A phenylalanine on one of the target's helices sits in a patch of nonpolar side chains, flanked by an aspartate, a loop with accessible backbone groups and a lysine-rich stretch. The target is a bacterial DUF2281 domain-containing protein, and the binder is a helical minibinder of 94 residues. All structures and binding effects here are model predictions, and experiments might show otherwise.

Target sequence: MTPIETEILTSLNELDAMVRSIATADPKPDLLLMFSRLDQLTAQLPPTSDASLMHYMHKKSYEKARLWLQGREAENQRGSCRH

Starting binder sequence: SLPPPLSPEAAAELERRKAEIAAALERHEGASARRRKRVLSEAFGVPADLPAEEFIDAIRREAVRRLGRPPSENDMALIFYLIKQALDMVEPDQ

Here is the predicted structure of the unmutated complex.
């Protein structure tokens, strides 16, 4: 993985953890800040990045992006229709 | 005591997120869009025949009602995030 892809995966894992723990979290996570961070990281993706990753990040399909980065793209194809 | 109103910046960001979700729903082709709307309509008790932005907003309102307290900025952000992820992950019925 490239450094930007590694940083995206780290951020997406943090988002997943925030969401899974939000009912019990103290202090409460700042989700809007995390979304803003993910917007900035998406803008840093080079145009040569994988087309699926580019699509998922630009469409804010963050669960699909996380699965792609984890080598789990097959799970995205099973239950998703992008068109 | 009620939480303070959303800041203008947070309100604008949340409206942007709603519009993006509605646009994502509209980009799905007819049968897929109808399937996704049906699943979410059944889960939230919201009419499936609403235009996309009205549909997403109706789901948001129902999610806020189920929360049982006034929503914070974080609650609103979470609700829209979960709607978007559910929309993306809907599986075909057949």

The binder's fourth helix makes most of the starting interface. Its Ala77, Leu78 and Tyr81 cover the patch formed by target Leu15, Val19, Ile22, Leu31, Leu32 and Phe35, while its Asn74, Lys84, Gln85 and Asp88 supply hydrogen bonds. The first helix runs past target Asp39, Lys59 and Lys60. Every mutation is in the binder, and each step is compared with the current lead, initially the starting design.

L78A pushes predicted binding downward. Binder Leu78 packs against target Val19, Ile22 and Leu31, and with alanine there the complex cannot be placed reliably. A methyl group is probably too small to fill the space between these branched side chains.

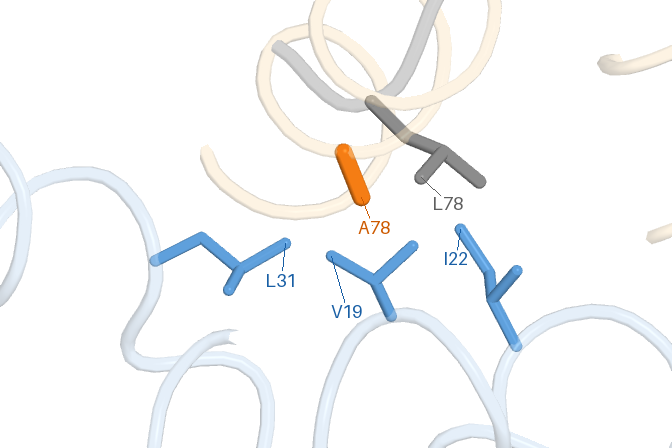
L78A beside target Val19, Ile22 and Leu31, with the old side chain gray, the new one orange and target residues blue. Only one of the repeated predictions is pictured each time, with dashes for its possible hydrogen bonds; only those that persist from model to model count as bonds in the text.

R17L+K18L+R35K destabilizes the modelled complex. Binder Arg17 forms a salt bridge with target Asp39, whereas binder Lys18 and Arg35 have no lasting contact. The variant has no dependable pose. Loss of the charge pair is a plausible cause, although the mutations are not separated here.

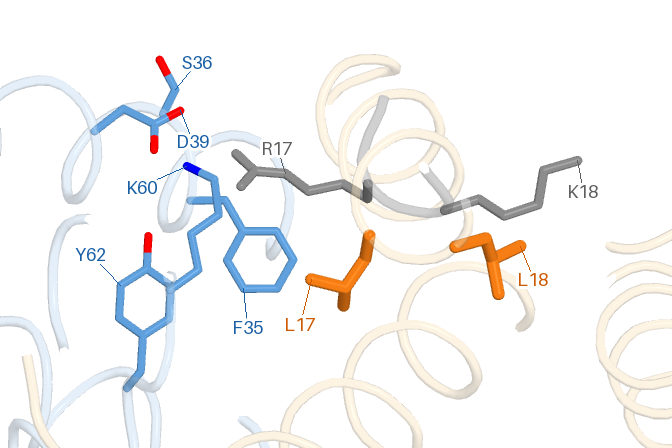
R17L+K18L laid onto the earlier design's pose, near target Phe35, Asp39, Lys60 and Tyr62.

After R17I+E20D+M89Q, predicted binding is weaker. The step removes the partner of target Asp39, shortens binder Glu20, which rests on target Lys60, and puts a polar amide in place of binder Met89, which rests on target Lys64. The resulting pose is uncertain, and any of the three could be responsible.

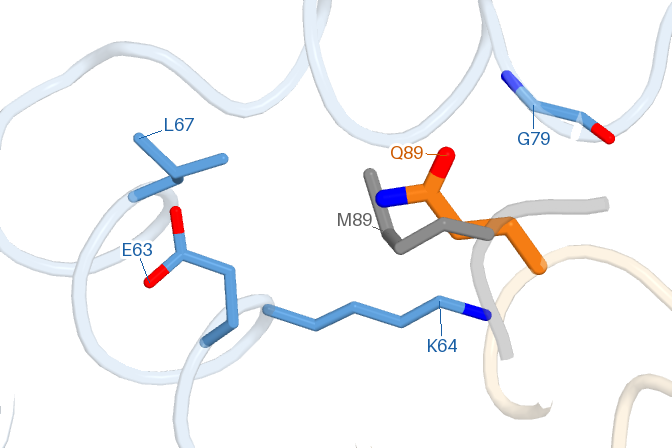
M89Q with target Glu63, Lys64, Leu67 and Gly79.

D88N lowers computed binding. Binder Asp88 lies against target Ser61 and hydrogen-bonds to it, with a further backbone hydrogen bond to target Lys64. Asparagine has nearly the same shape but yields no reliable pose, which suggests that the negative charge matters in this lysine-rich region.

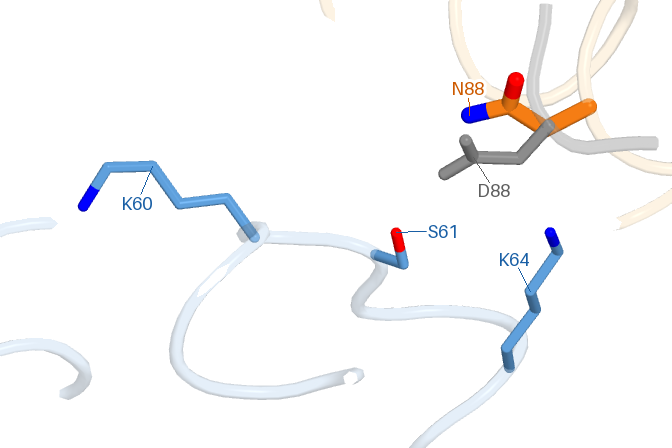
D88N with target Lys60, Ser61 and Lys64.

D88E makes the predicted complex less stable. Glutamate keeps the charge but extends it by a methylene group, and the binder again has no well-defined placement. Taken with the asparagine result, this implies that target Ser61 is best met by a side chain that is both short and acidic.

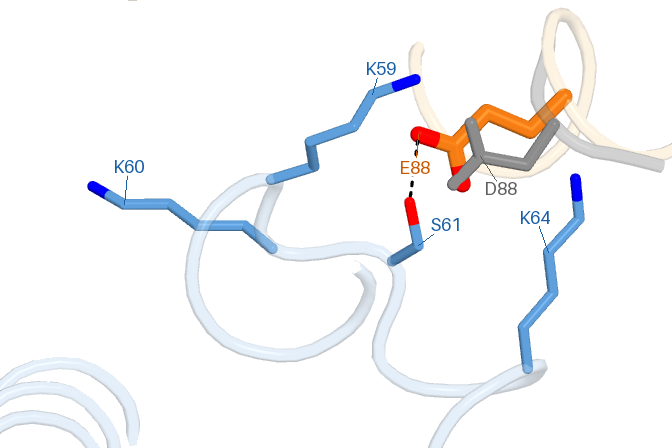
D88E with target Lys59, Lys60, Ser61 and Lys64.

With F80H, modelled binding is stronger. Neither phenylalanine nor histidine at this position in the fourth helix keeps contact with the target, so the contacts do not explain the gain. The smaller, more polar ring may act through the binder's own structure. F80H is carried forward in the current lead.

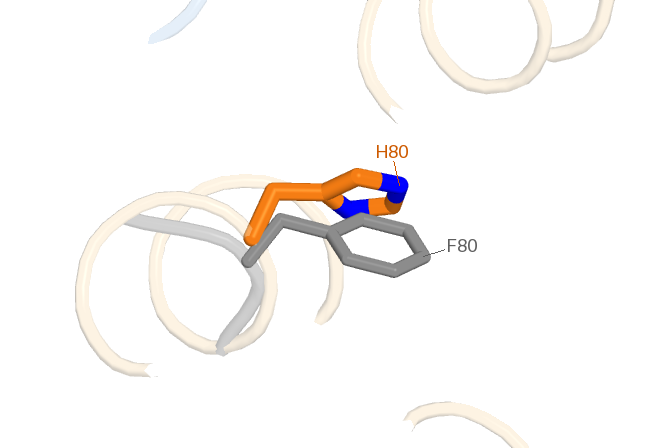
F80H, with no target residue close enough to be drawn.

R17L moves predicted binding down. In the current lead, binder Arg17 lies on target Phe35 and pairs with Asp39, despite the like charge of target Lys60 nearby. Leucine makes no steady contact, and the pose shifts. Binder Asn74 gains contacts with target Asp30 and Leu32, and binder Ala77 with Phe35, but the first helix loses its packing on target Leu32 and Lys60. Arginine appears to anchor that helix by combining reach with positive charge.

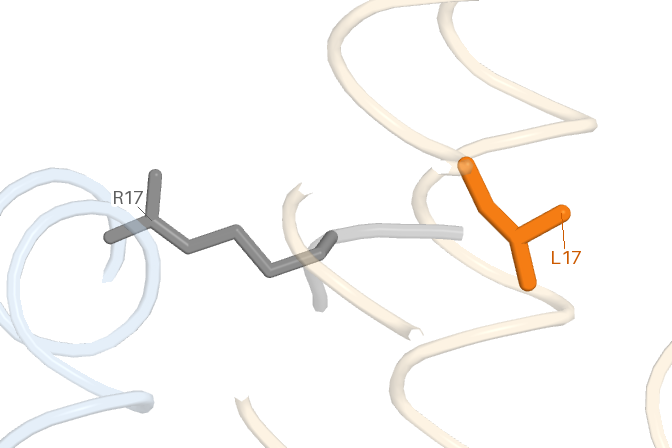
R17L with the old binder laid onto the new pose, and no target residue close enough to be drawn.

E73F strongly destabilizes the computed complex. Binder Glu73 packs on target Leu32 and sits near the like charge of target Asp30. A neutral ring would remove that repulsion, yet no trustworthy pose emerges. It may be too bulky or rigid for this edge of the site.

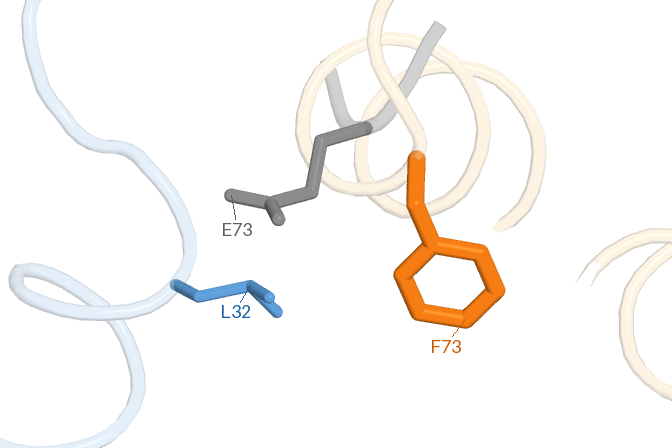
E73F beside target Leu32.

Following L78M, predicted binding is much weaker. Binder Leu78 contacts target Val19 and Ile22 in the current lead, and methionine leaves the docking unresolved. Since alanine also loses ground, the pocket seems to select for leucine's size and branched shape as well as its nonpolar character.

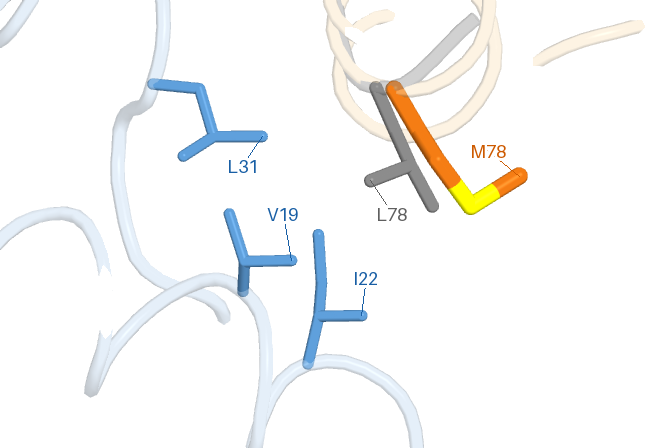
L78M laid onto the earlier design's pose, with target Val19, Ile22 and Leu31.

Q85Y drives modelled binding sharply downward. Binder Gln85 only grazes target Glu63 in the current lead, and the tyrosine variant cannot be positioned with confidence. A long phenolic side chain may need more room than this spot offers.

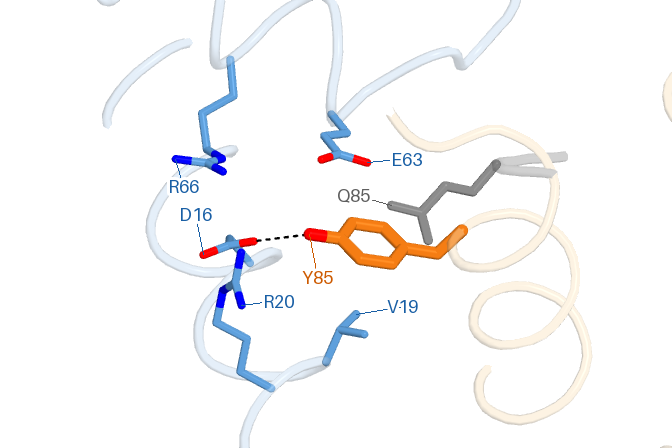
Q85Y with target Asp16, Val19, Arg20, Glu63 and Arg66.

R17L+E20R+N74Q destabilizes the predicted complex. Binder Arg17 and Glu20 form salt bridges with target Asp39 and Lys60, respectively, and binder Asn74 hydrogen-bonds to the backbone of target Pro29 and Leu31. The step removes one charge, reverses another and lengthens the amide, leaving no credible pose. R17L is unfavorable alone, so the cost of the other mutations is unknown.

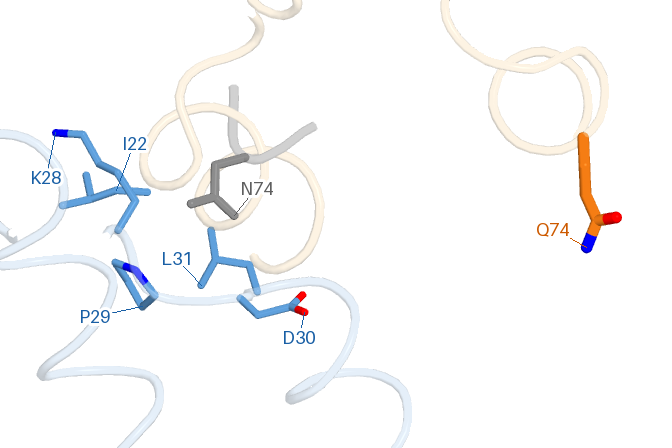
N74Q laid onto the earlier design's pose, with target Ile22, Lys28, Pro29, Asp30 and Leu31.

Computed binding after A77I is far weaker. Binder Ala77 fits against target Leu31 and Leu32, while the isoleucine variant finds no settled arrangement. The surface is nonpolar, but the helix probably lies too close to it to admit a larger, branched side chain.

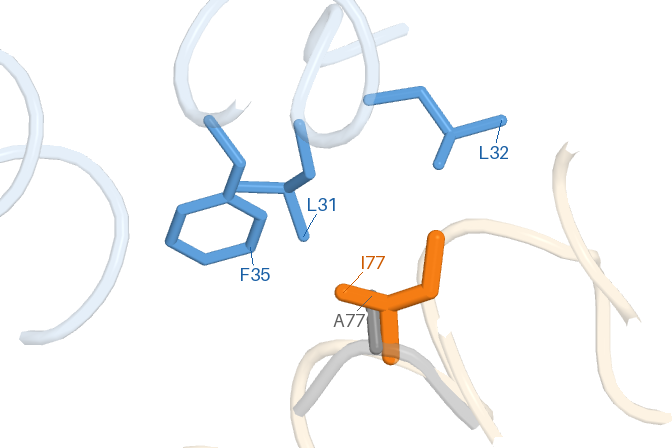
A77I with target Leu31, Leu32 and Phe35.

L82R pushes predicted binding sharply upward. Binder Leu82 has no regular target contact, and arginine just brushes target Val19. So light a touch does not account for the size of the gain, and no new salt bridge with the target appears. L82R joins F80H in the current lead.

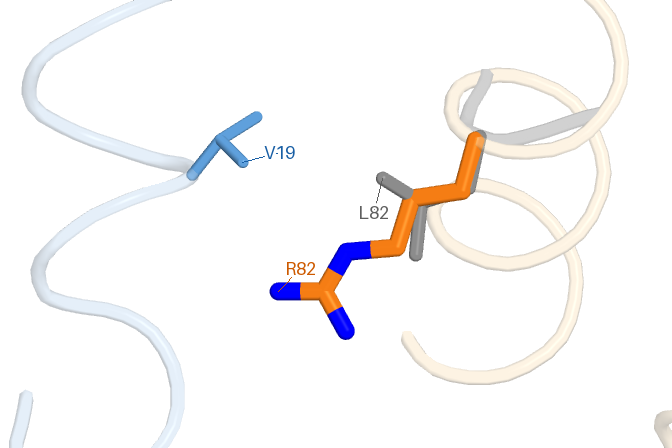
L82R beside target Val19.

A10G+R60L+Q85H stabilizes the modelled complex. Binder position 10 skims target Leu32 as either alanine or glycine, and binder position 60 stays out of contact. His85, however, packs on target Glu63, which glutamine only grazes. Binder Asn74 trades packing on target Ile22 for Leu31, binder Leu78 also reaches Leu31, and binder Pro92 meets target Arg78. A compact, polar ring may suit Glu63 better than tyrosine does, but the gain cannot be assigned to one mutation. All three enter the current lead.

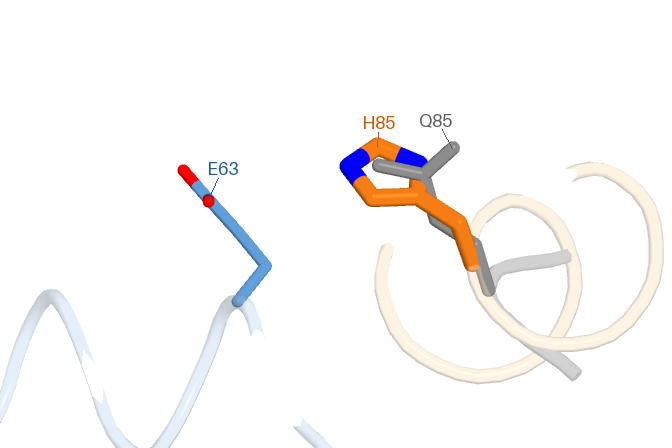
Q85H beside target Glu63.

After P3F+E29R+H85Q, predicted binding is much weaker. Binder positions 3 and 29 lie in loops and have no persistent target contact before or after. Restoring glutamine at position 85 reduces the packing on target Glu63 to a light touch. This is consistent with a role for histidine, though indirect effects of the loop mutations remain possible.

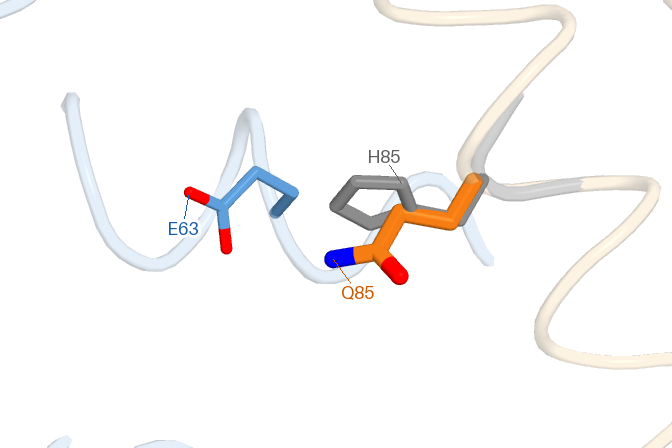
H85Q beside target Glu63.

R36L+D57E+H85Q sends computed binding steeply down. Binder position 36 loses a faint contact with target Gly79, and position 57 remains off the interface. Gln85 hydrogen-bonds to the backbone of target Glu63 in place of histidine's packing. The pose shifts, costing binder Asn74 its hydrogen bond to target Pro29 and binder Pro92 its packing on target Arg78 and Gly79. Contacts thus loosen at both ends of the interface, with no single mutation isolated as the cause.

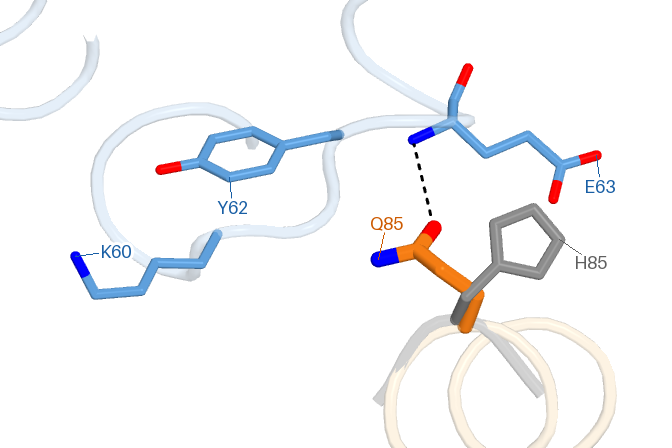
H85Q with target Lys60, Tyr62 and Glu63.

A52N greatly destabilizes the predicted complex. Neither residue at this position in the binder's third helix holds a target contact. Elsewhere, binder Asn74 stops packing on target Leu31, and binder Arg17 moves away from target Lys60. These small changes hardly explain the loss, but asparagine favors helices less than alanine does and may disturb the fold.

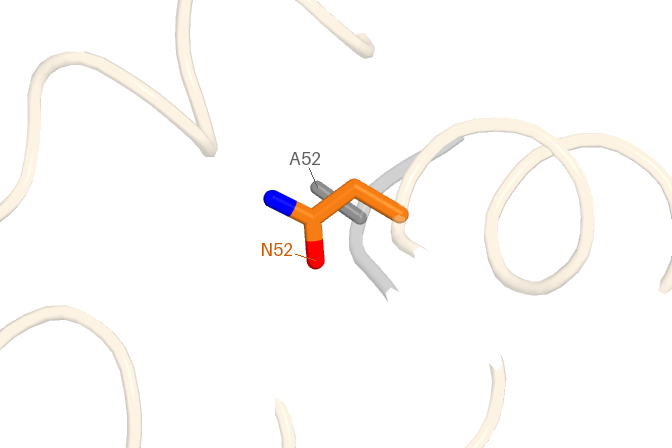
A52N, with no target residue close enough to be drawn.

With D88E, now made in the current lead, modelled binding is far weaker. Glutamate retains both the packing and the hydrogen bond at target Ser61. Binder Lys84, however, loses its own hydrogen bond to Ser61 and gains one to the backbone of target Lys60. The longer acid apparently upsets the surrounding network, in agreement with the earlier preference for aspartate.

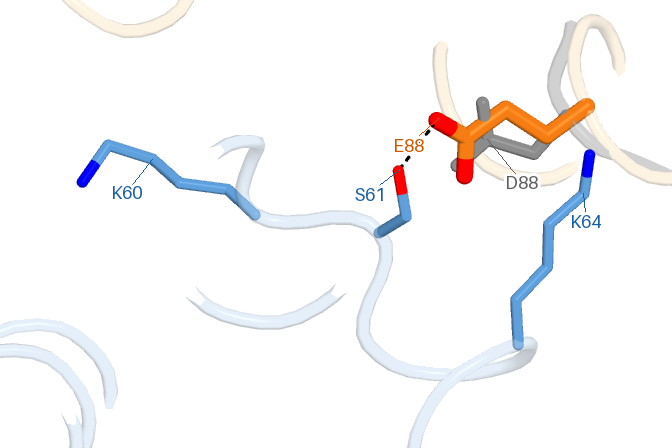
D88E with target Lys60, Ser61 and Lys64.

D57E lowers predicted binding substantially. Binder Asp57, in the third helix, has no stable target contact, yet glutamate leaves the complex without a reliable pose. The contacts offer no explanation. This mutation could also account for the loss with R36L+D57E+H85Q, which makes that step poor evidence about histidine.

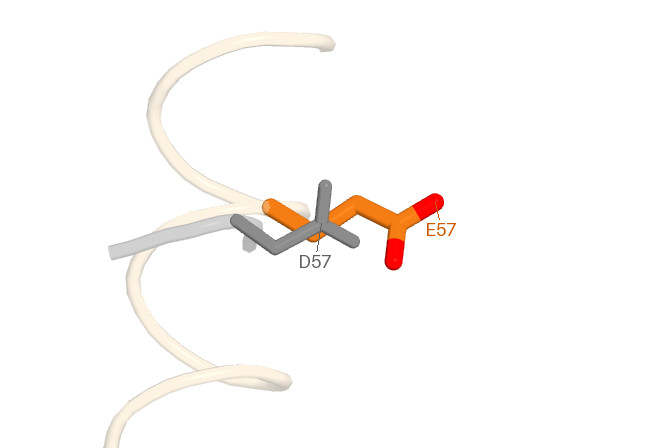
D57E, with no target residue close enough to be drawn.

The best design overall carries A10G+R60L+F80H+L82R+Q85H. Its interface is modelled with confidence, and its predicted binding is far stronger than that of the starting design.

Final binder sequence: SLPPPLSPEGAAELERRKAEIAAALERHEGASARRRKRVLSEAFGVPADLPAEEFIDAILREAVRRLGRPPSENDMALIHYRIKHALDMVEPDQ

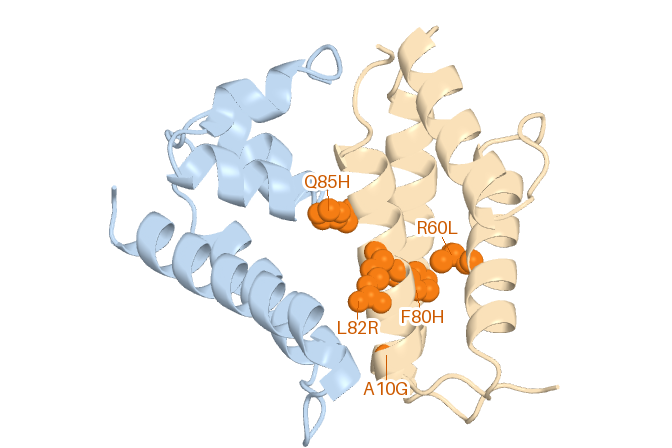
The whole final complex, with the target pale blue, the binder pale orange and the side chains that differ from the start as orange spheres.

The predictions favor a close fit to the target's nonpolar patch: a small alanine at binder position 77 against Leu31 and Leu32, and leucine at 78 against Val19, Ile22 and Leu31. Binder Tyr81 covers target Leu15, Val19 and Phe35, although no substitution tests it.

Around the patch, the favored polar partners are arginine at binder position 17 for target Asp39 and aspartate at 88, alongside Lys84, for target Ser61. Binder Asn74 bonds to the backbone of target Pro29 and Leu31, and binder His85 packs on target Glu63, but neither is varied alone in a way that establishes its contribution. Histidine at binder position 80 and arginine at 82 are also favored, despite little or no direct contact.

The predictions argue against isoleucine at binder position 77, alanine or methionine at 78, large aromatic rings at 73 and 85, leucine at 17, and a longer or neutral replacement for Asp88. They also favor keeping binder Ala52 and Asp57, where modest substitutions away from the interface carry large computed costs.